A flat, mostly greasy surface ringed by positive charge sets a two-sided problem for a binder. Its centre, rich in methionine, calls for close apolar contact, while its rim of arginine and lysine calls for acids or for side chains that at least do not repel it. The target here is a TfoX/Sxy family transcriptional regulator of competence genes from Verrucomicrobiales, and the sequence shown may be only one domain of it. The binder is a three-helix miniprotein of 78 residues. The structures and the binding outcomes described below are all computed; none is measured.

Target sequence: MTEDAALADRVADHFTVRAVAFETLKMMGGICFMIRGKMCVGVTRNRLMVRLDPALGDAPLARPGCVPMDLTGRRMKGFFFVHAEGHAEEEDLQGWLDLALEFNPRAKSAKSSKKAR

Starting binder sequence: GMSPEELIDLIIALAWFKMYLKQKYGEGINFLEDPDEDDEELEEDLRFFRKVARIIIRALAEMGVEITLEELIEYLSQ

This is the structural model for those sequences.
Amino acid sequence: MTEDAALADRVADHFTVRAVAFETLKMMGGICFMIRGKMCVGVTRNRLMVRLDPALGDAPLARPGCVPMDLTGRRMKGFFFVHAEGHAEEEDLQGWLDLALEFNPRAKSAKSSKKAR
Amino acid sequence: GMSPEELIDLIIALAWFKMYLKQKYGEGINFLEDPDEDDEELEEDLRFFRKVARIIIRALAEMGVEITLEELIEYLSQ
Repeated sequence: MTEDAALADRVADHFTVRAVAFETLKMMGGICFMIRGKMCVGVTRNRLMVRLDPALGDAPLARPGCVPMDLTGRRMKGFFFVHAEGHAEEEDLQGWLDLALEFNPRAKSAKSSKKAR
Repeated sequence: GMSPEELIDLIIALAWFKMYLKQKYGEGINFLEDPDEDDEELEEDLRFFRKVARIIIRALAEMGVEITLEELIEYLSQ
């Protein structure tokens, strides 16, 4: 089992325990967990991608292994990668997943039509 | 220049940004061209997407891989 497959299983297990309906979408370099038709959590190259409330600002960066999702110097607000040290412990992983789940209903998407699905 | 590992990470990040844009603005957006509509935020996001895409194309060309913007956009869709 690859590191990404194992991490994805841990994410799926947590959402199942929380009774959260999710779908997985195959992405370049990984898997994205879609909740309410929106990107919520991703798994790529043994990193967790989390979509969090932008109002948190830089607070997530204080936690081990967390870095901004950055494209050539422009940061995607609310998006972070969490390296292995930040998700190795189950409590740490679950904390990240719960933050992403808390934000998910408020995350922006196109109109509520089924186009985004 | 950019290391192969940095390039791989940038390609992955751009693919995830592309999915984000599809969710923000809808599945039907055209990544190759500016929008017909007056939507400054969408226009800025698409221009930035193409800016990063061209950086990737340039880096791939230096490694001997030729790819067009249209081909890269299709590749990013998996």

On the target, Met27, Met28, Met39, Met49 and Leu71 form much of the apolar ground, with Arg45, Arg47, Arg51, Arg74 and Lys108 around it. The binder meets them mainly through helix 1. Its Trp16 lies over target Met27, Ile31, Met39 and Met49 and hydrogen-bonds to the backbone of Met28, while binder Asp9 and Glu5 pair with target Arg45. Helix 2 adds contacts to Leu71, Thr72 and Arg74. The starting binder is the first working design.

### Variant 1: Asp9Tyr

Asp9, on helix 1 of the binder, forms a salt bridge with target Arg45. The replacement exchanges this small acid for a large, neutral aromatic. The binding call for Asp9Tyr against the target is a predicted loss, and Asp9 stays. Tyr9 moves to target Arg47, which it touches and hydrogen-bonds, but binder Trp16 loses its hydrogen bond to the Met28 backbone. A likely reason is that a neutral phenol repays only part of what an acid offers an arginine.

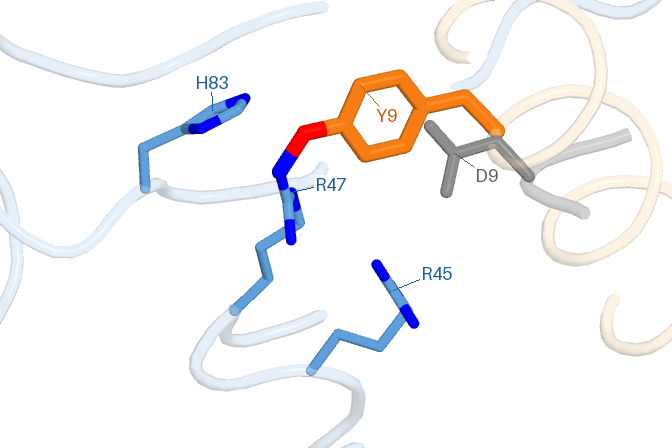
Asp9Tyr beside target Arg45, Arg47 and His83, with the old side chain in gray, the new one in orange and the target in blue. Dashes in these pictures mark polar contacts in a single prediction; the text follows the consensus of the predictions, so the two can differ.

### Variant 2: Leu10His with Phe17Met

Two helix 1 residues change together. Leu10 rests on target Thr72, and Phe17 covers target Leu71 and Met76. The pair probably impairs binding, by the model's estimate, and neither replacement is kept. His10 gains a hydrogen bond to the Thr72 backbone, and Met17 keeps both of the contacts Phe17 had. Elsewhere, however, binder Leu14 leaves Leu71, Trp16 leaves Met69, and the salt bridge from binder Asp45 to target Arg74 disappears. These scattered losses may outweigh the new hydrogen bond, though the two replacements cannot be judged separately.

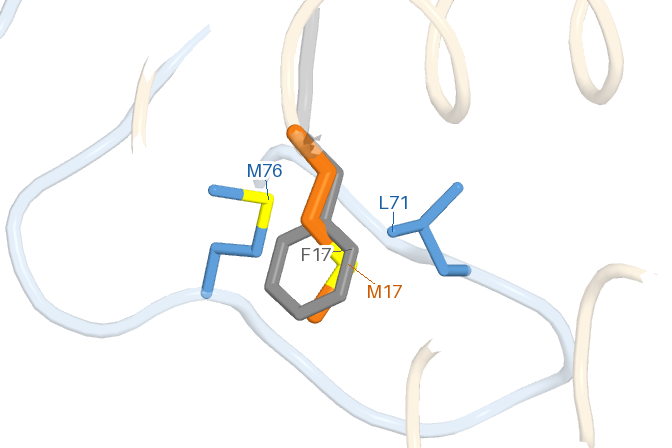
Phe17Met over target Leu71 and Met76.

### Variant 3: Leu10Phe with Leu76Ile

Leu10 again faces target Thr72, this time giving way to a larger aromatic. On helix 3, Leu76 only grazes target Met28 and becomes its branched isomer, isoleucine. The double replacement yields a binder that, compared to the working design, is predicted to grip the target less firmly, so both leucines remain. Phe10 still meets Thr72 and Ile76 sits more fully on Met28, yet Leu14 loses Leu71 and Trp16 loses Met69. The added bulk at position 10 may disturb its neighbours, but the pairing leaves that unproven.

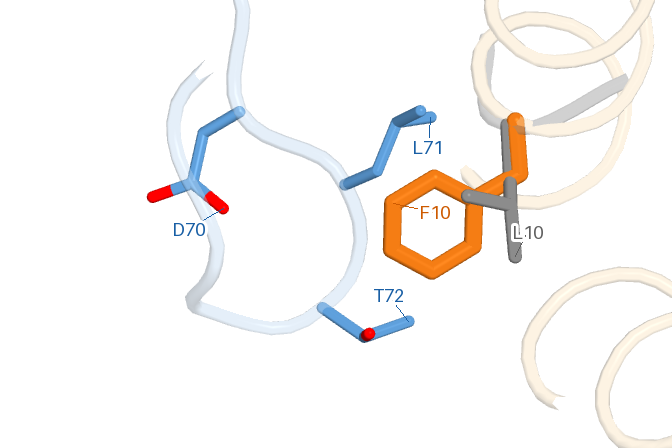
Leu10Phe near target Asp70, Leu71 and Thr72.

### Variant 4: Phe17Lys with Asp45Glu

Phe17 lies against target Leu71 and Met76; the replacement puts a long, charged chain there. On helix 2, Asp45 holds target Arg74 in a salt bridge, and glutamate lengthens that acid by one carbon. The double variant's binding to the target is predicted to outperform the working design, and both replacements carry forward. Lys17 keeps Met76 but not Leu71. Glu45 hardly reaches Arg74, whose salt bridge passes to the neighbouring binder residue Glu44. Arg74 therefore keeps an acidic partner, but the contacts do not show which replacement brings the gain.

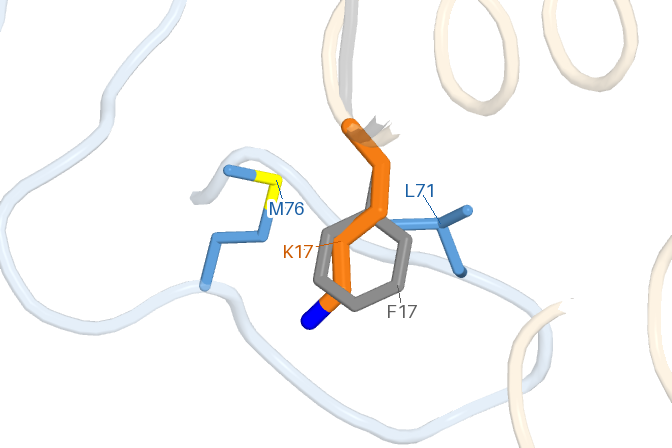
Phe17Lys beside target Leu71 and Met76.

### Variant 5: Ile12Leu

In the new working design, Ile12 of helix 1 nestles against target Met28, Gly29 and Arg45. Leucine has the same size and greasiness but a different branching. Binding to the target under Ile12Leu is predicted to be impaired, and Ile12 stays. Leu12 keeps Met28 and Arg45 but loses Gly29, while Trp16 gives up its hydrogen bond to the Met28 backbone and its contacts with Ile31 and Thr44. Since size and polarity barely change, the shape of the side chain is the likeliest cause.

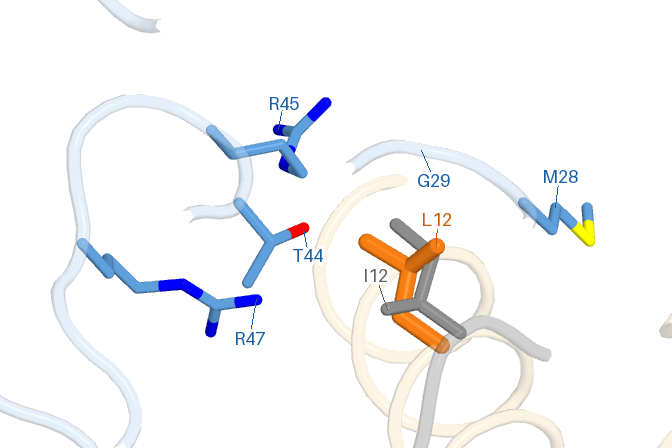
Ile12Leu near target Met28, Gly29, Thr44, Arg45 and Arg47.

### Variant 6: Tyr75Leu

Tyr75, on helix 3, touches the target only at Met28. The replacement removes the ring and its hydroxyl and leaves a smaller, purely apolar chain. For the Tyr75Leu variant, binding to the target probably persists unchanged, according to the prediction; the working design keeps Tyr75. Leu75 still covers Met28, and no other contact shifts. Methionine seems to accept either apolar surface here.

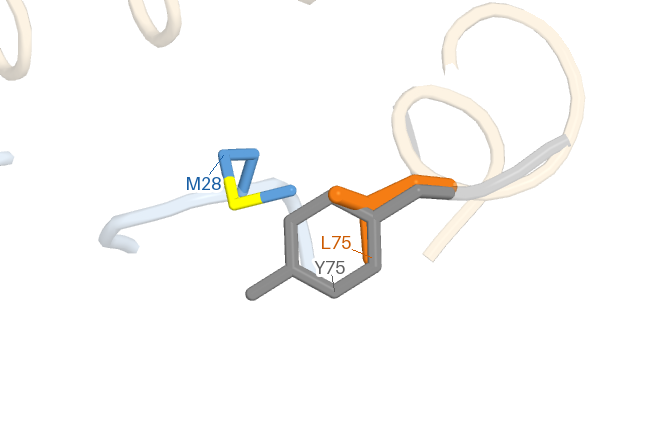
Tyr75Leu against target Met28.

### Variant 7: Ile12Trp

Position 12 is tried again, now with the largest side chain in place of the isoleucine that meets Met28, Gly29 and Arg45. The binding call for Ile12Trp against the target is a large predicted loss, and the replacement is dropped. Trp12 keeps Met28 and reaches Thr44, but it leaves Gly29 and Arg45. Trp16 again loses its hydrogen bond to the Met28 backbone and its contact with Ile31, and Tyr20 loses Arg51. The indole is probably too big for this place beside Trp16.

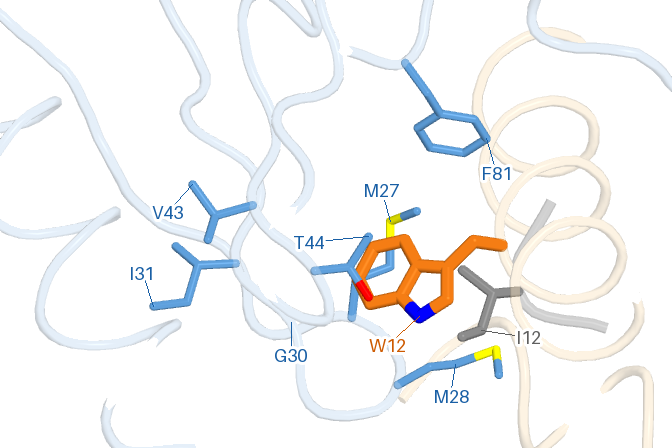
Ile12Trp among target Met27, Met28, Gly30, Ile31, Val43, Thr44 and Phe81.

### Variant 8: Lys24Leu

Lys24, near the end of helix 1, merely brushes target Ser109 and Ala110, with target Lys108 next to them. Leucine removes the charge. Lys24Leu probably improves binding, on the computed evidence, and it joins the working design. Leu24 lies along Lys108, while Trp16 adds Gly30 and Lys17 adds Leu71. A plausible reason is that a neutral, greasy side chain can rest on the carbon chain of a lysine without the repulsion a second lysine brings.

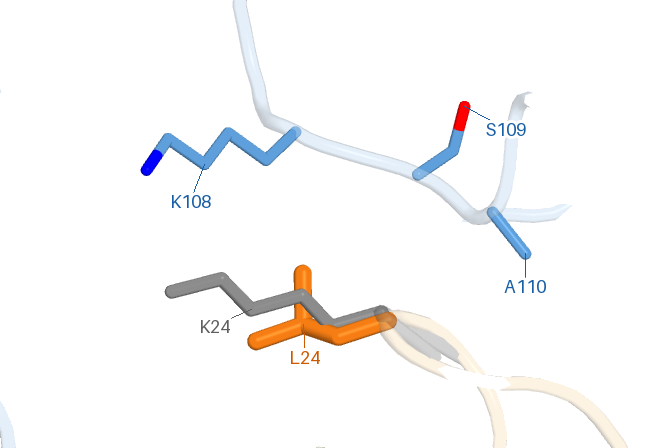
Lys24Leu near target Lys108, Ser109 and Ala110.

### Variant 9: Ile12Met

Ile12 still sits on Met28, Gly29 and Arg45; methionine offers a longer, unbranched and more flexible chain. Ile12Met yields a binder that, compared to the working design, is predicted to grip the target far less firmly, so Ile12 remains. Met12 reaches out to target Phe81 but gives up Gly29, and Trp16 loses its hydrogen bond to the Met28 backbone along with Gly30 and Ile31. As with leucine, an apolar character alone seems not to be enough; the compact shape of isoleucine appears to matter.

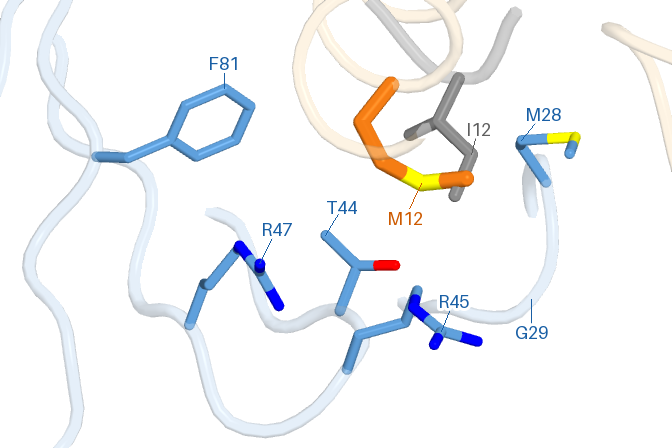
Ile12Met near target Met28, Gly29, Thr44, Arg45, Arg47 and Phe81.

### Variant 10: Tyr20Asn with Asp38Ser

Tyr20, on helix 1, spans target Arg51, Met76 and Phe79. Asp38, in a loop, pairs with target Lys114. Both give way to small, uncharged polar residues. The double variant's binding to the target is predicted to underperform the working design, and neither replacement is kept. Asn20 retains Met76 and Phe79 but not Arg51, Ser38 makes no lasting contact, and Trp16 loses Gly30. The loss of an aromatic surface and of an acid facing a lysine both fit the result, and the two cannot be separated.

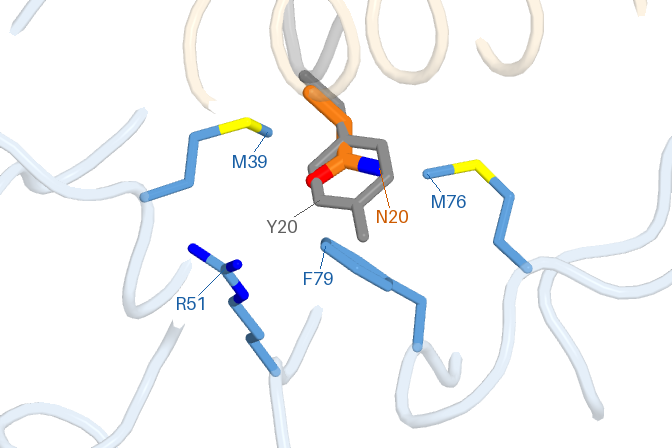
Tyr20Asn near target Met39, Arg51, Met76 and Phe79.

### Variant 11: Leu14Ile with Tyr20Phe

Leu14 rests on target Leu71, and Tyr20 again covers Arg51, Met76 and Phe79. One replacement changes only the branching of an apolar chain; the other removes only a hydroxyl. Binding to the target under this pair is predicted to be impaired, and the working design stands. Both new residues keep every contact of the old ones, and the sole recorded loss is that of binder Ala13 with Leu71. The contacts thus explain little, and the fault may lie with either replacement.

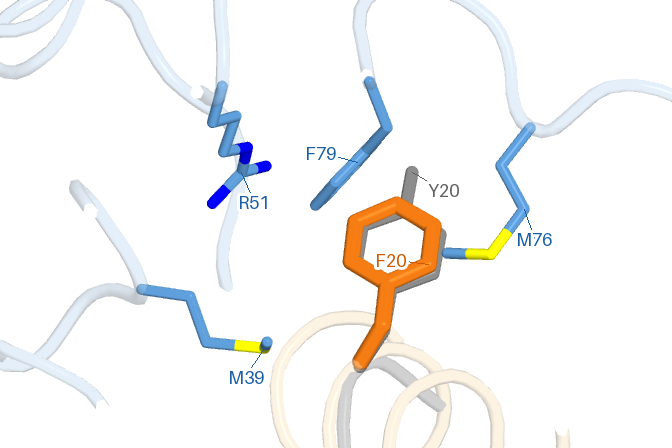
Tyr20Phe near target Met39, Arg51, Met76 and Phe79.

### Variant 12: Leu14Arg

Leu14 and its contact with target Leu71 are tested alone, with a long cationic chain in place of the leucine. For the Leu14Arg variant, binding to the target probably deteriorates sharply, in the model's view, and Leu14 stays. Arg14 forms a salt bridge with target Asp70, and binder Glu5 and Glu45 pair with Arg45 and Arg74. Yet Leu10, Lys17 and Phe48 all lose Leu71. The new ion pairs apparently do not pay for a charge placed in apolar surroundings.

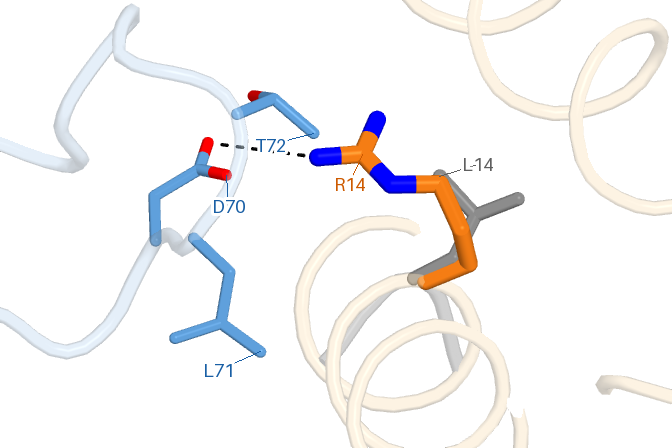
Leu14Arg near target Asp70, Leu71 and Thr72.

### Variant 13: Leu10Arg with Val52Ala

Leu10 now touches both Leu71 and Thr72 of the target, and Val52, on helix 2, also meets Leu71. Arginine brings charge to the first position, and alanine trims the second. The binding call for this double replacement against the target is a large predicted loss, and both old residues remain. Arg10 scarcely makes contact, Ala52 holds on to Leu71, and Ala13 and Phe48 let go of it. Less apolar cover over Leu71 is the probable cause, with the two shares unresolved.

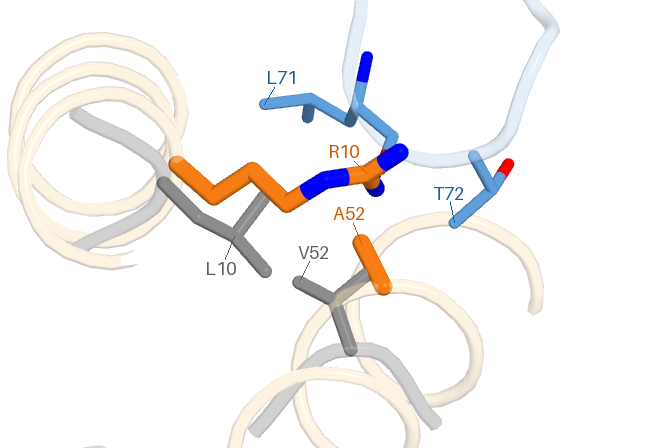
Leu10Arg and Val52Ala around target Leu71 and Thr72.

### Variant 14: Lys17Met

Lys17 lies on target Leu71 and Met76. Methionine keeps a similar length but drops the charge. Lys17Met probably makes no difference to binding, as far as the prediction can tell, and Lys17 is retained. Met17 keeps Met76 and leaves Leu71; target Arg74 exchanges binder Glu44 for Glu45, and Glu5 pairs with Arg45. The positive charge at position 17 therefore seems neither needed nor harmful.

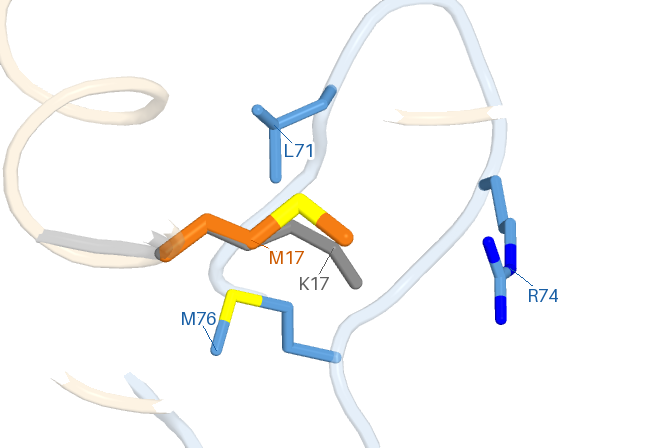
Lys17Met near target Leu71, Arg74 and Met76.

### Variant 15: Ala13Thr with Phe48His

Ala13, on helix 1, touches target Leu71. Phe48, on helix 2, covers Leu71 and Arg74. Threonine adds a little bulk and a hydroxyl, and histidine exchanges a greasy ring for a polar one. The pair yields a binder that, compared to the working design, is predicted to grip the target more firmly, and both replacements carry forward. Thr13 adds Met69. His48 keeps its old contacts and gains hydrogen bonds to Thr72 and to the Leu71 backbone. Glu45 pairs with Arg74, although Lys17 now brings a like charge close to that arginine. The new hydrogen bonds are a reasonable explanation, but Thr13 may share the credit.

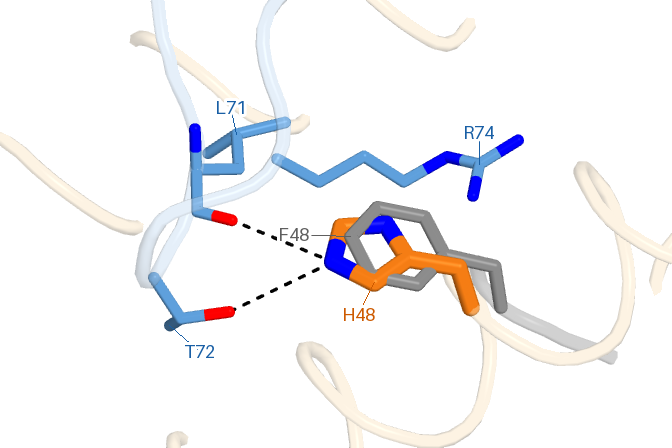
Phe48His near target Leu71, Thr72 and Arg74.

### Variant 16: Ile12Tyr with Leu24Tyr

Ile12 holds Met28, Gly29 and Arg45, and Leu24 lies on Lys108. Both become tyrosine. The double variant's binding to the target is predicted to underperform the working design, and neither tyrosine is adopted. Each one keeps the contacts of the residue it replaces, but binder Met19 loses Leu25 and Gln23 loses Met39. These small losses hardly account for the result, and the two positions cannot be told apart.

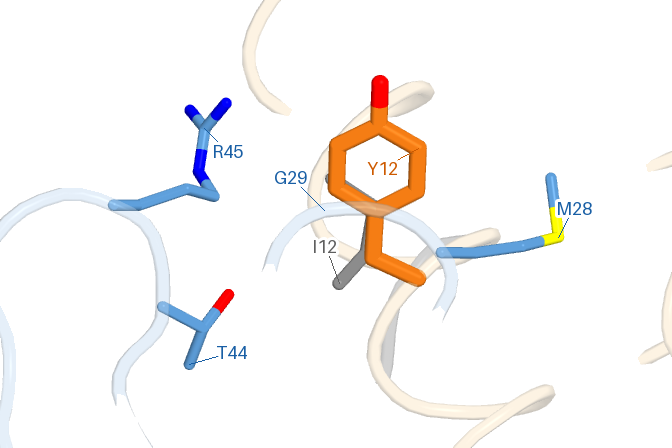
Ile12Tyr near target Met28, Gly29, Thr44 and Arg45.

### Variant 17: His48Leu with Ile55Val

His48 now touches Leu71 and Arg74 and hydrogen-bonds to Thr72 and the Leu71 backbone. Ile55, also on helix 2, just reaches Thr72. Leucine removes the polar ring, and valine shortens the second chain. Binding to the target under this pair is predicted to be impaired, and both replacements are set aside. Leu48 keeps only Arg74, and Val55 has no steady contact. Glu45 also loses its salt bridge with Arg74. The missing hydrogen bonds are the likely cause, though Ile55Val may contribute.

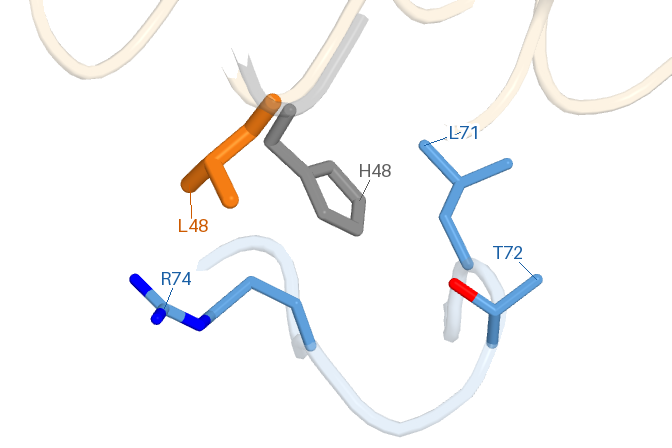
His48Leu near target Leu71, Thr72 and Arg74.

### The best design and what the site asks for

The best design overall is the one that first carries Thr13 and His48. It differs from the start by Ala13Thr, Phe17Lys, Lys24Leu, Asp45Glu and Phe48His, and it is predicted to bind far better than the start.

Final binder sequence: GMSPEELIDLIITLAWKKMYLKQLYGEGINFLEDPDEDDEELEEELRHFRKVARIIIRALAEMGVEITLEELIEYLSQ

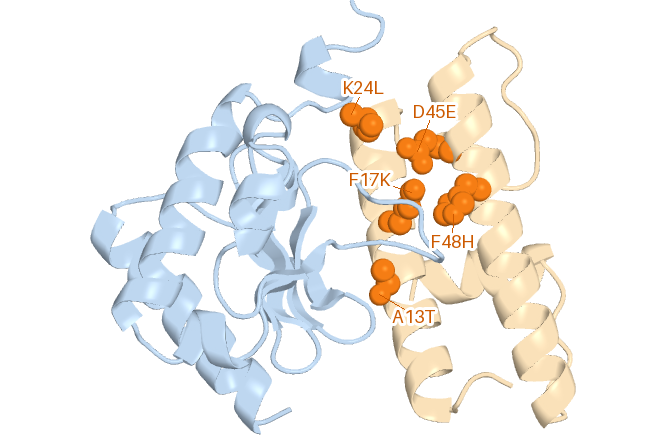
The whole final complex, with the target in pale blue, the binder in pale orange and the side chains that differ from the start as orange spheres.

The predictions favor a helix 1 that keeps its apolar face intact. Trp16 anchors it on the methionine-rich centre, and position 12 beside it wants isoleucine: leucine, methionine and tryptophan all score worse alone, and tyrosine does so in a pair. Leucine suits positions 10 and 14 over Leu71 and Thr72. Arginine at 14 is clearly costly, while the evidence at 10 comes only from paired replacements. Tyrosine is the safest choice at 20, with the same reservation.

At the rim, the predictions favor an acid at position 9 facing Arg45 and Arg47, and acids at 44 and 45 within reach of Arg74. Leucine at 24 is preferred to lysine beside Lys108. Histidine at 48 suits the polar edge formed by Thr72 and the Leu71 backbone, although both tests there involve a second change. Positions 17 and 75 are tolerant: lysine and methionine are equivalent at the first, tyrosine and leucine at the second. What to avoid is charge set over Leu71, added bulk at position 12, and any new contact bought by loosening Trp16.